Q: What chemical problem does this site on NirD, the small subunit of Shewanella nitrite reductase, pose for a nanobody?

A: Its strands and loops mix hydrophobic side chains with acidic and other polar groups. A binder has to cover the former without stripping the latter of hydrogen-bond partners. All structures here are modeled, so every effect on binding is a prediction.

Q: The target sequence is: MNWTQVCEKEALPEGAGVAAWLGSRPVAIFNLGRRGLYALDNRCPATGVSLLARGQVCEFAGELYVCSPLYKQHFHLTTGECLEDTELNAIPIAVKADAAGVWLAGEGA

The starting nanobody is: EVQLVESGGGLVQTGDSLRLSCAASGSDDDIDLEAWFRQAPGKQRELVARVNRGGETKYADFAKVRFTISRDTAKQTVYLQMSSLRPEDTAVYYCAVLWDGKDYWGQGTQVTVSS

Modelled complex:
Amino acid sequence: MNWTQVCEKEALPEGAGVAAWLGSRPVAIFNLGRRGLYALDNRCPATGVSLLARGQVCEFAGELYVCSPLYKQHFHLTTGECLEDTELNAIPIAVKADAAGVWLAGEGA
Amino acid sequence: EVQLVESGGGLVQTGDSLRLSCAASGSDDDIDLEAWFRQAPGKQRELVARVNRGGETKYADFAKVRFTISRDTAKQTVYLQMSSLRPEDTAVYYCAVLWDGKDYWGQGTQVTVSS
Repeated sequence: MNWTQVCEKEALPEGAGVAAWLGSRPVAIFNLGRRGLYALDNRCPATGVSLLARGQVCEFAGELYVCSPLYKQHFHLTTGECLEDTELNAIPIAVKADAAGVWLAGEGA
Repeated sequence: EVQLVESGGGLVQTGDSLRLSCAASGSDDDIDLEAWFRQAPGKQRELVARVNRGGETKYADFAKVRFTISRDTAKQTVYLQMSSLRPEDTAVYYCAVLWDGKDYWGQGTQVTVSS
């Protein structure tokens, strides 16, 4: 598993999504403080439009989701599963932060 | 703040129908998601059905044919119509909503299906 540094920790304000690039791949990163650090492919599975970083983070039934701003579908921050339609899944991307910065799993390009 | 009150549970026999109601108060019209869950003794809580703001629905496999979620926006009430009830449907049924980024839950209503 290859890790690519994509930003400093300070680029990730708590409570909101931030769009980042993993090579040419758009990624939404969610820093939720004590609730964890999450990343999804930024493209909404329903439309292909890169917008999930702009979504509201929600809690439902003990799990965390992001609500797509366009069609209001809710995607699980860890699994990518859609609450409304099990065939429309977002793609989770492994993310970590350490003293050097914020890292995404996968190949830059 | 949102408060939810379930009603309509009770003791019924195998094959009966039952309609659960969940009345919401304290919200405006911007509920993102309305859902029914159930929890049988010793089991984990599981989704029965949900409907989002756009009217899109999802049902658990056991509910697809026998149960229908619906809502009456004027009464701010969501319903679960259950038909062909079986003893394995015995559980506490919970209404839940997602509003303003947070979930809200009712107290639960008991459904008991005897053979």

Numbering runs sequentially along each chain, with no antibody scheme. How do the two meet?

A: The binder's Leu33, Phe37, Ala96, Leu98 and Asp103 surround target Phe60, while its CDR2 lies along the target loop from Cys82 to Thr86. This design is the first baseline, the best so far, on which each round builds.

Q: What comes of the binder mutations Leu33→Glu in CDR1 and Gly101→Tyr in CDR3?

A: The pair is predicted to destabilize the complex greatly, leaving no reliable pose. Leu33 rests against target Phe60, and Gly101 makes a backbone hydrogen bond with target Glu59. Burying a charge or crowding the loop could each be responsible.

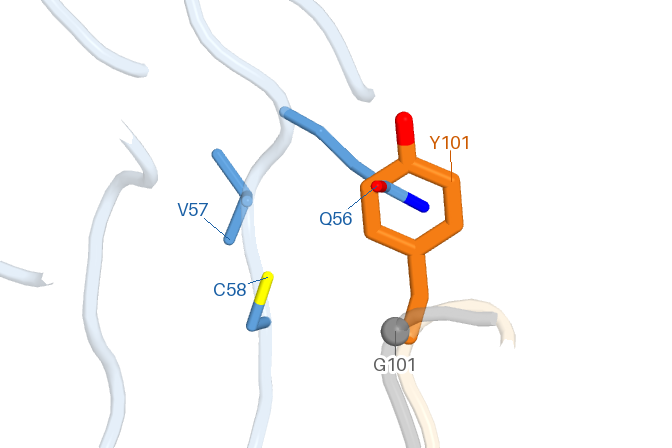
Gly101→Tyr is overlaid on the earlier pose near target Gln56, Val57 and Cys58, with the old side chain gray, the new orange and target residues blue. The close-ups each come from a single predicted structure, whose polar contacts are dashed; a bond that most other predictions lack is treated as absent in the text.

Q: And Asp103→Arg, in CDR3?

A: Severe destabilization is predicted, and the binder's placement becomes uncertain. Asp103 touches target Phe60 and hydrogen-bonds to the backbone of target Glu59 and Ala61. Long, positive arginine probably cannot reproduce that fit, despite the acids nearby.

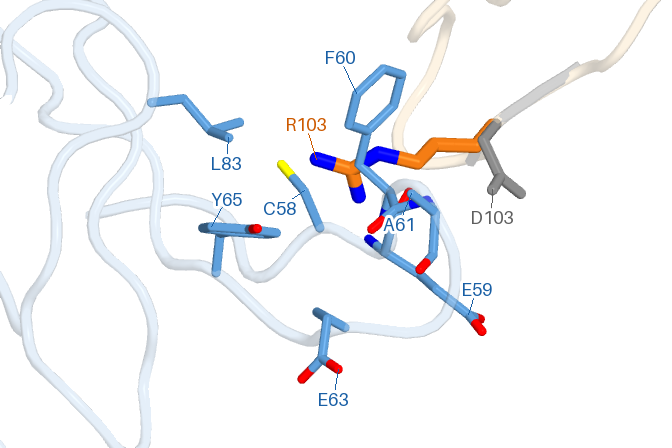
Asp103→Arg is overlaid on the earlier pose beside target Glu59, Phe60 and Ala61.

Q: What about Val97→Met, also in CDR3?

A: Predicted stability is essentially unchanged, so valine stays. Either side chain only grazes target Phe60, although binder Leu98 loses its contact with target Cys58 in the variant.

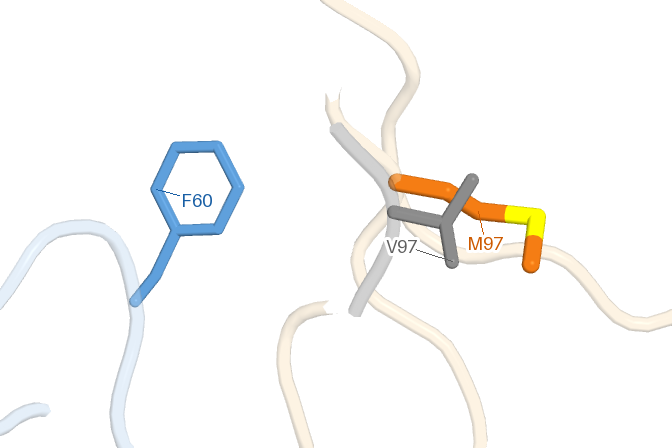
Val97→Met is shown with target Phe60.

Q: How do Asp32→Asn in CDR1 and Leu98→Ile in CDR3 fare?

A: Together they are predicted to destabilize the complex sharply, with no convincing pose. Asp32 only brushes target His74, whereas Leu98 sits against target Cys58, Phe60 and His74. Isoleucine's earlier branching may spoil that fit, but neither mutation is tested alone.

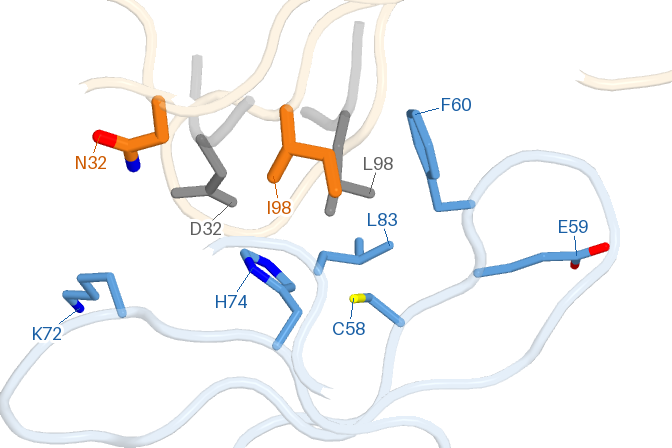
Leu98→Ile and Asp32→Asn appear near target Cys58, Phe60 and His74.

Q: Suppose Leu33→Tyr comes with Glu56→Tyr in CDR2?

A: The prediction is a much less stable complex, without a dependable arrangement. Leu33's place against target Phe60 may be too tight for a ring. Glu56 makes only marginal contact with target Gln73 and Glu84, though its replacement could also matter.

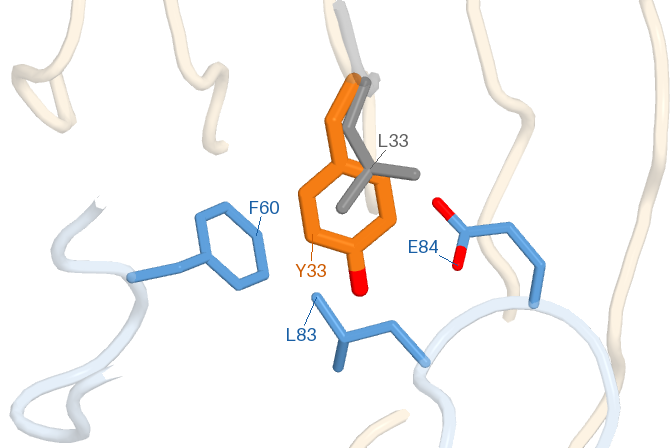
Leu33→Tyr is overlaid on the earlier pose near target Phe60, Leu83 and Glu84.

Q: What about Leu98→Phe with Asp100→Glu, both in CDR3?

A: These are predicted to destabilize the complex heavily, and no clear pose emerges. Asp100 hardly reaches target Gln56, so suspicion falls on the better-packed Leu98. Its niche may demand a particular shape, though this is again a paired change.

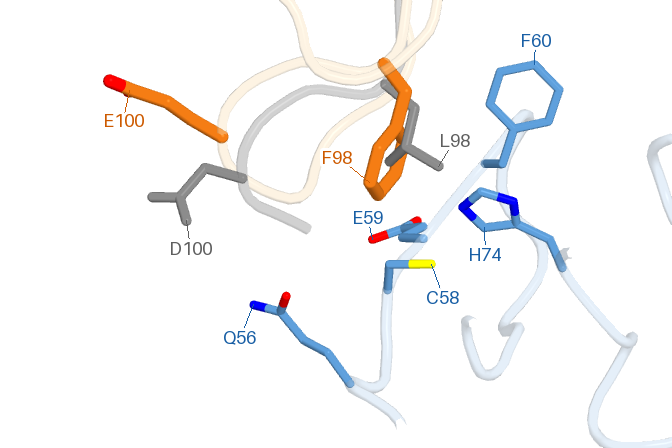
Leu98→Phe and Asp100→Glu appear near target Gln56, Phe60 and His74.

Q: And Gly101→Asn?

A: It is predicted to stabilize the complex and becomes the baseline. Glycine's backbone bond to target Glu59 gives way to hydrogen bonds with target Gln56 and His74, plus packing against Gln56, Cys58 and Cys67. A compact amide, able to donate and accept hydrogen bonds, seems to suit this partly polar patch. Elsewhere, binder Leu33 and Asn52 gain contacts with target Leu83 as Arg50 loses them, Leu98 leaves target Cys58, and Asp32 nears the like-charged target Glu84.

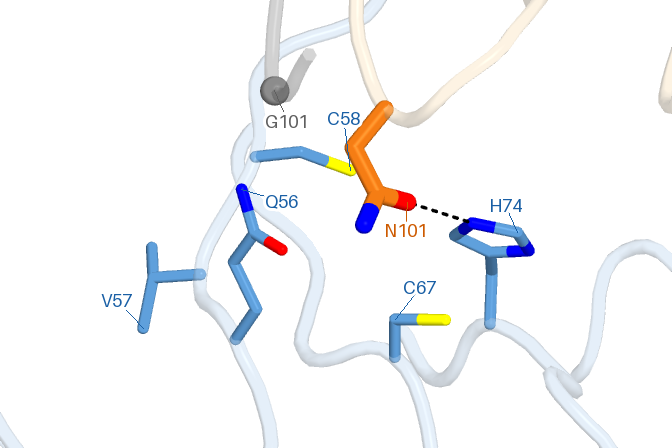
Gly101→Asn is shown with target Gln56, Cys58, Cys67 and His74.

Q: What follows from Leu33→Phe with Asp103→Leu?

A: A large predicted destabilization, with no trustworthy pose. Phenylalanine may crowd target Phe60 and Leu83, which Leu33 now touches. Leucine's side chain, meanwhile, cannot hydrogen-bond to the backbone of target Ala61, Asp103's partner.

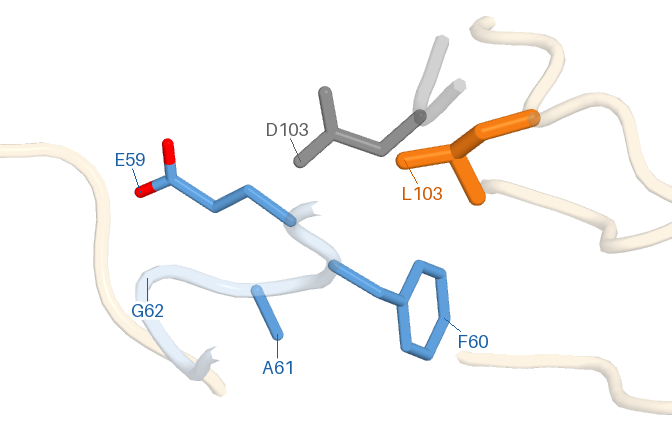
Asp103→Leu appears beside target Glu59, Phe60 and Ala61.

Q: How does Asn101→Ile compare?

A: It is predicted to destabilize the complex substantially. Isoleucine still lies against target Gln56 and Cys58, but loses the Cys67 contact and the hydrogen bonds to Gln56 and His74. Filling this space is apparently not enough without polar partners for those residues.

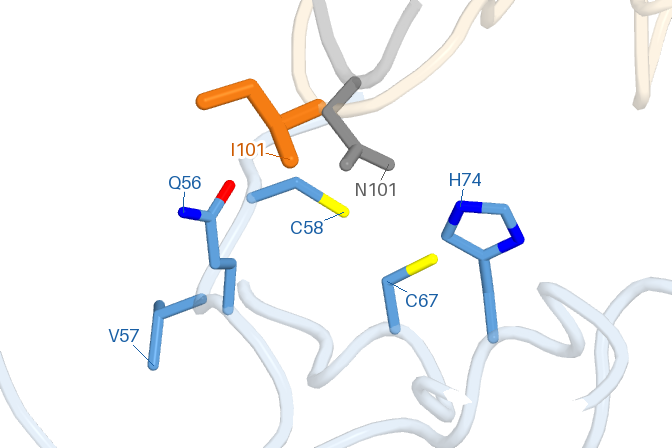
Asn101→Ile is shown with target Gln56, Cys58, Cys67 and His74.

Q: And Ala96→Leu, at the base of CDR3?

A: Predicted stability falls steeply, and the pose is unresolved. Alanine's methyl group already meets target Phe60, so three more carbons probably have nowhere to go.

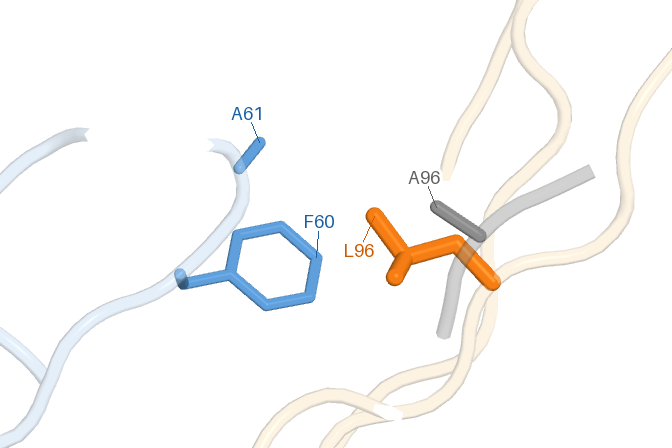
Ala96→Leu appears beside target Phe60 and Ala61.

Q: What if Arg50→Tyr in CDR2 accompanies Ala96→Leu?

A: That too is predicted to destabilize the complex greatly, with no settled placement. Arg50 only skims target Tyr65 and Leu83 in this baseline. Since Ala96→Leu is so damaging alone, the round says little about tyrosine.

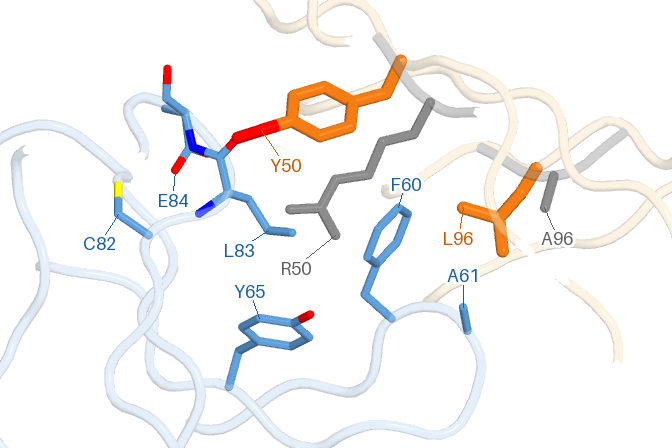
Arg50→Tyr and Ala96→Leu appear near target Phe60, Tyr65 and Leu83.

Q: What does Asp103→Tyr do?

A: The complex is predicted to be far less stable and lacks a credible pose. A ring might pack against target Phe60, but tyrosine, like arginine, probably cannot reach the Ala61 backbone the way a short carboxylate does.

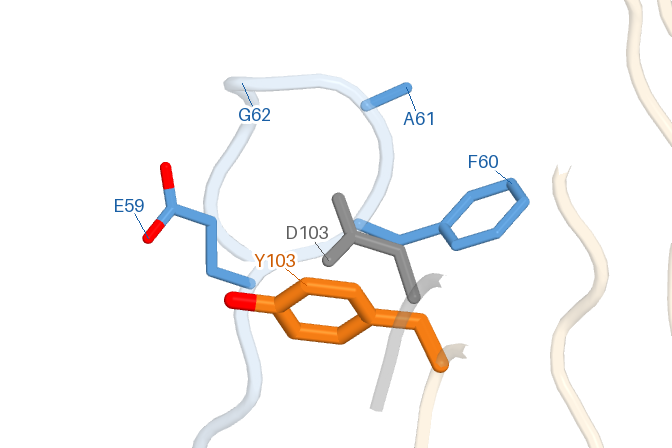
Asp103→Tyr appears beside target Phe60, Ala61 and Gly62.

Q: How about Asn52→Ser, in CDR2?

A: Serine is predicted to stabilize the complex and joins Asn101 in the baseline. Asparagine hydrogen-bonds to the backbone of target Leu83 and Glu84, while serine keeps only the Glu84 bond and the packing there. Binder Arg50 regains its packing against target Leu83, so the smaller side chain may let CDR2 settle better.

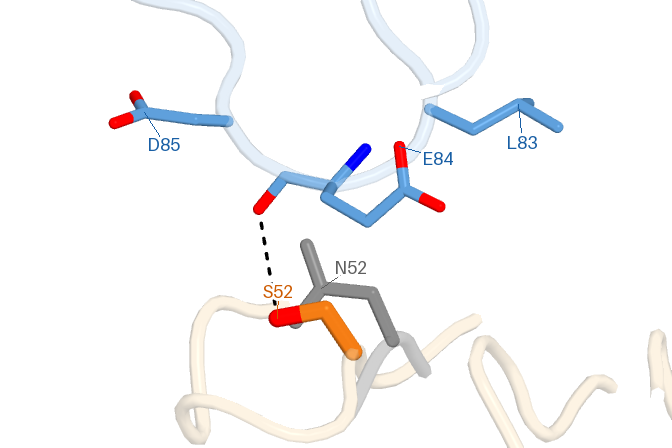
Asn52→Ser is shown with target Leu83, Glu84 and Asp85.

Q: And Glu56→Arg with Asp103→Leu?

A: Strong destabilization is predicted, with no firm pose. Glu56 now hydrogen-bonds to target Thr86 and lies against target Asp85, a like charge. Arginine could relieve that repulsion, but the simultaneous loss of Asp103's bond to target Ala61 may mask any benefit.

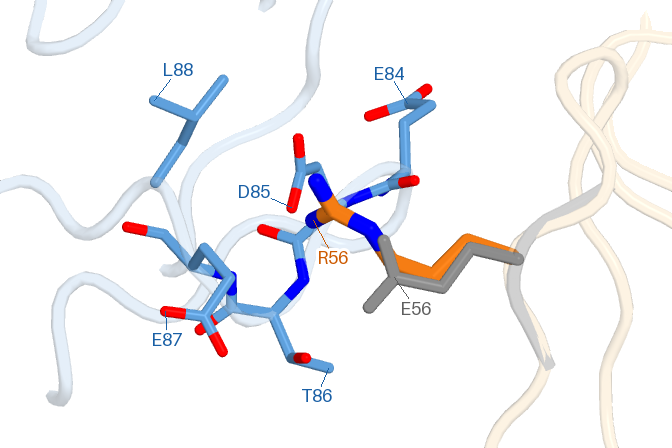
Glu56→Arg is overlaid on the earlier pose near target Glu84, Asp85 and Thr86.

Q: What happens with Ser52→Thr?

A: It is predicted to destabilize the complex, so serine stays. Threonine still touches target Glu84 but loses the hydrogen bond to its backbone, perhaps because the added methyl group turns the hydroxyl away.

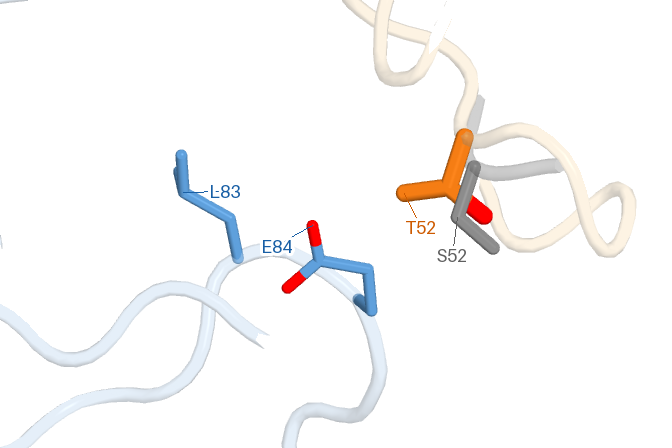
Ser52→Thr is shown with target Leu83 and Glu84.

Q: And Leu33→Ile with Glu56→Asn?

A: This combination is predicted to stabilize the complex, and both enter the baseline. Ile33 keeps leucine's contacts with target Phe60 and Leu83 and adds Glu84. Asn56 gives up the bonds to target Thr86, but packs against Glu84 and Asp85 and hydrogen-bonds to Asp85, replacing charge repulsion. Either mutation, or both, could account for the gain.

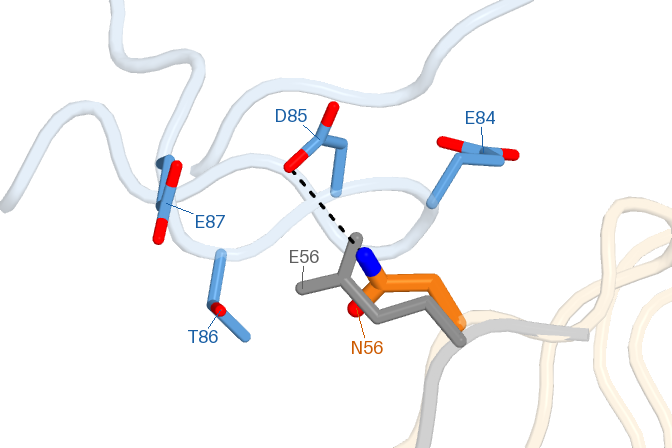
Glu56→Asn is shown with target Glu84, Asp85 and Thr86.

Q: Which design is best overall?

A: The one carrying Leu33→Ile, Asn52→Ser, Glu56→Asn and Gly101→Asn. It is predicted to form a far more stable complex than the start, with a confidently modeled interface: EVQLVESGGGLVQTGDSLRLSCAASGSDDDIDIEAWFRQAPGKQRELVARVSRGGNTKYADFAKVRFTISRDTAKQTVYLQMSSLRPEDTAVYYCAVLWDNKDYWGQGTQVTVSS

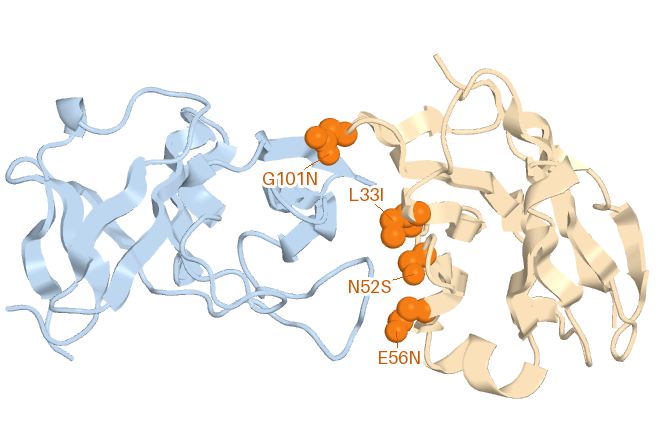
The whole final complex shows the target in pale blue, the binder in pale orange and the changed side chains as orange spheres.

Q: So what does this target want from a binder?

A: The predictions favor a snug enclosure for target Phe60: aliphatic residues at binder positions 33 and 98, small Ala96, and framework Phe37, which joins Trp105 against target Ala61. Around it they favor short polar side chains: Asp103 for the target's Ala61 backbone, Asn101 for Gln56 and His74, Ser52 for the Glu84 backbone and, less certainly, Asn56 for Asp85. Binder Arg50 and Lys58 form salt bridges with target Glu81 in the final model, though neither is tested alone.

The predictions disfavor extra bulk at 96, long or aromatic side chains at 103, isoleucine at 101 and threonine at 52. Paired mutations also suggest avoiding rings or a negative charge at 33 and reshaping Leu98.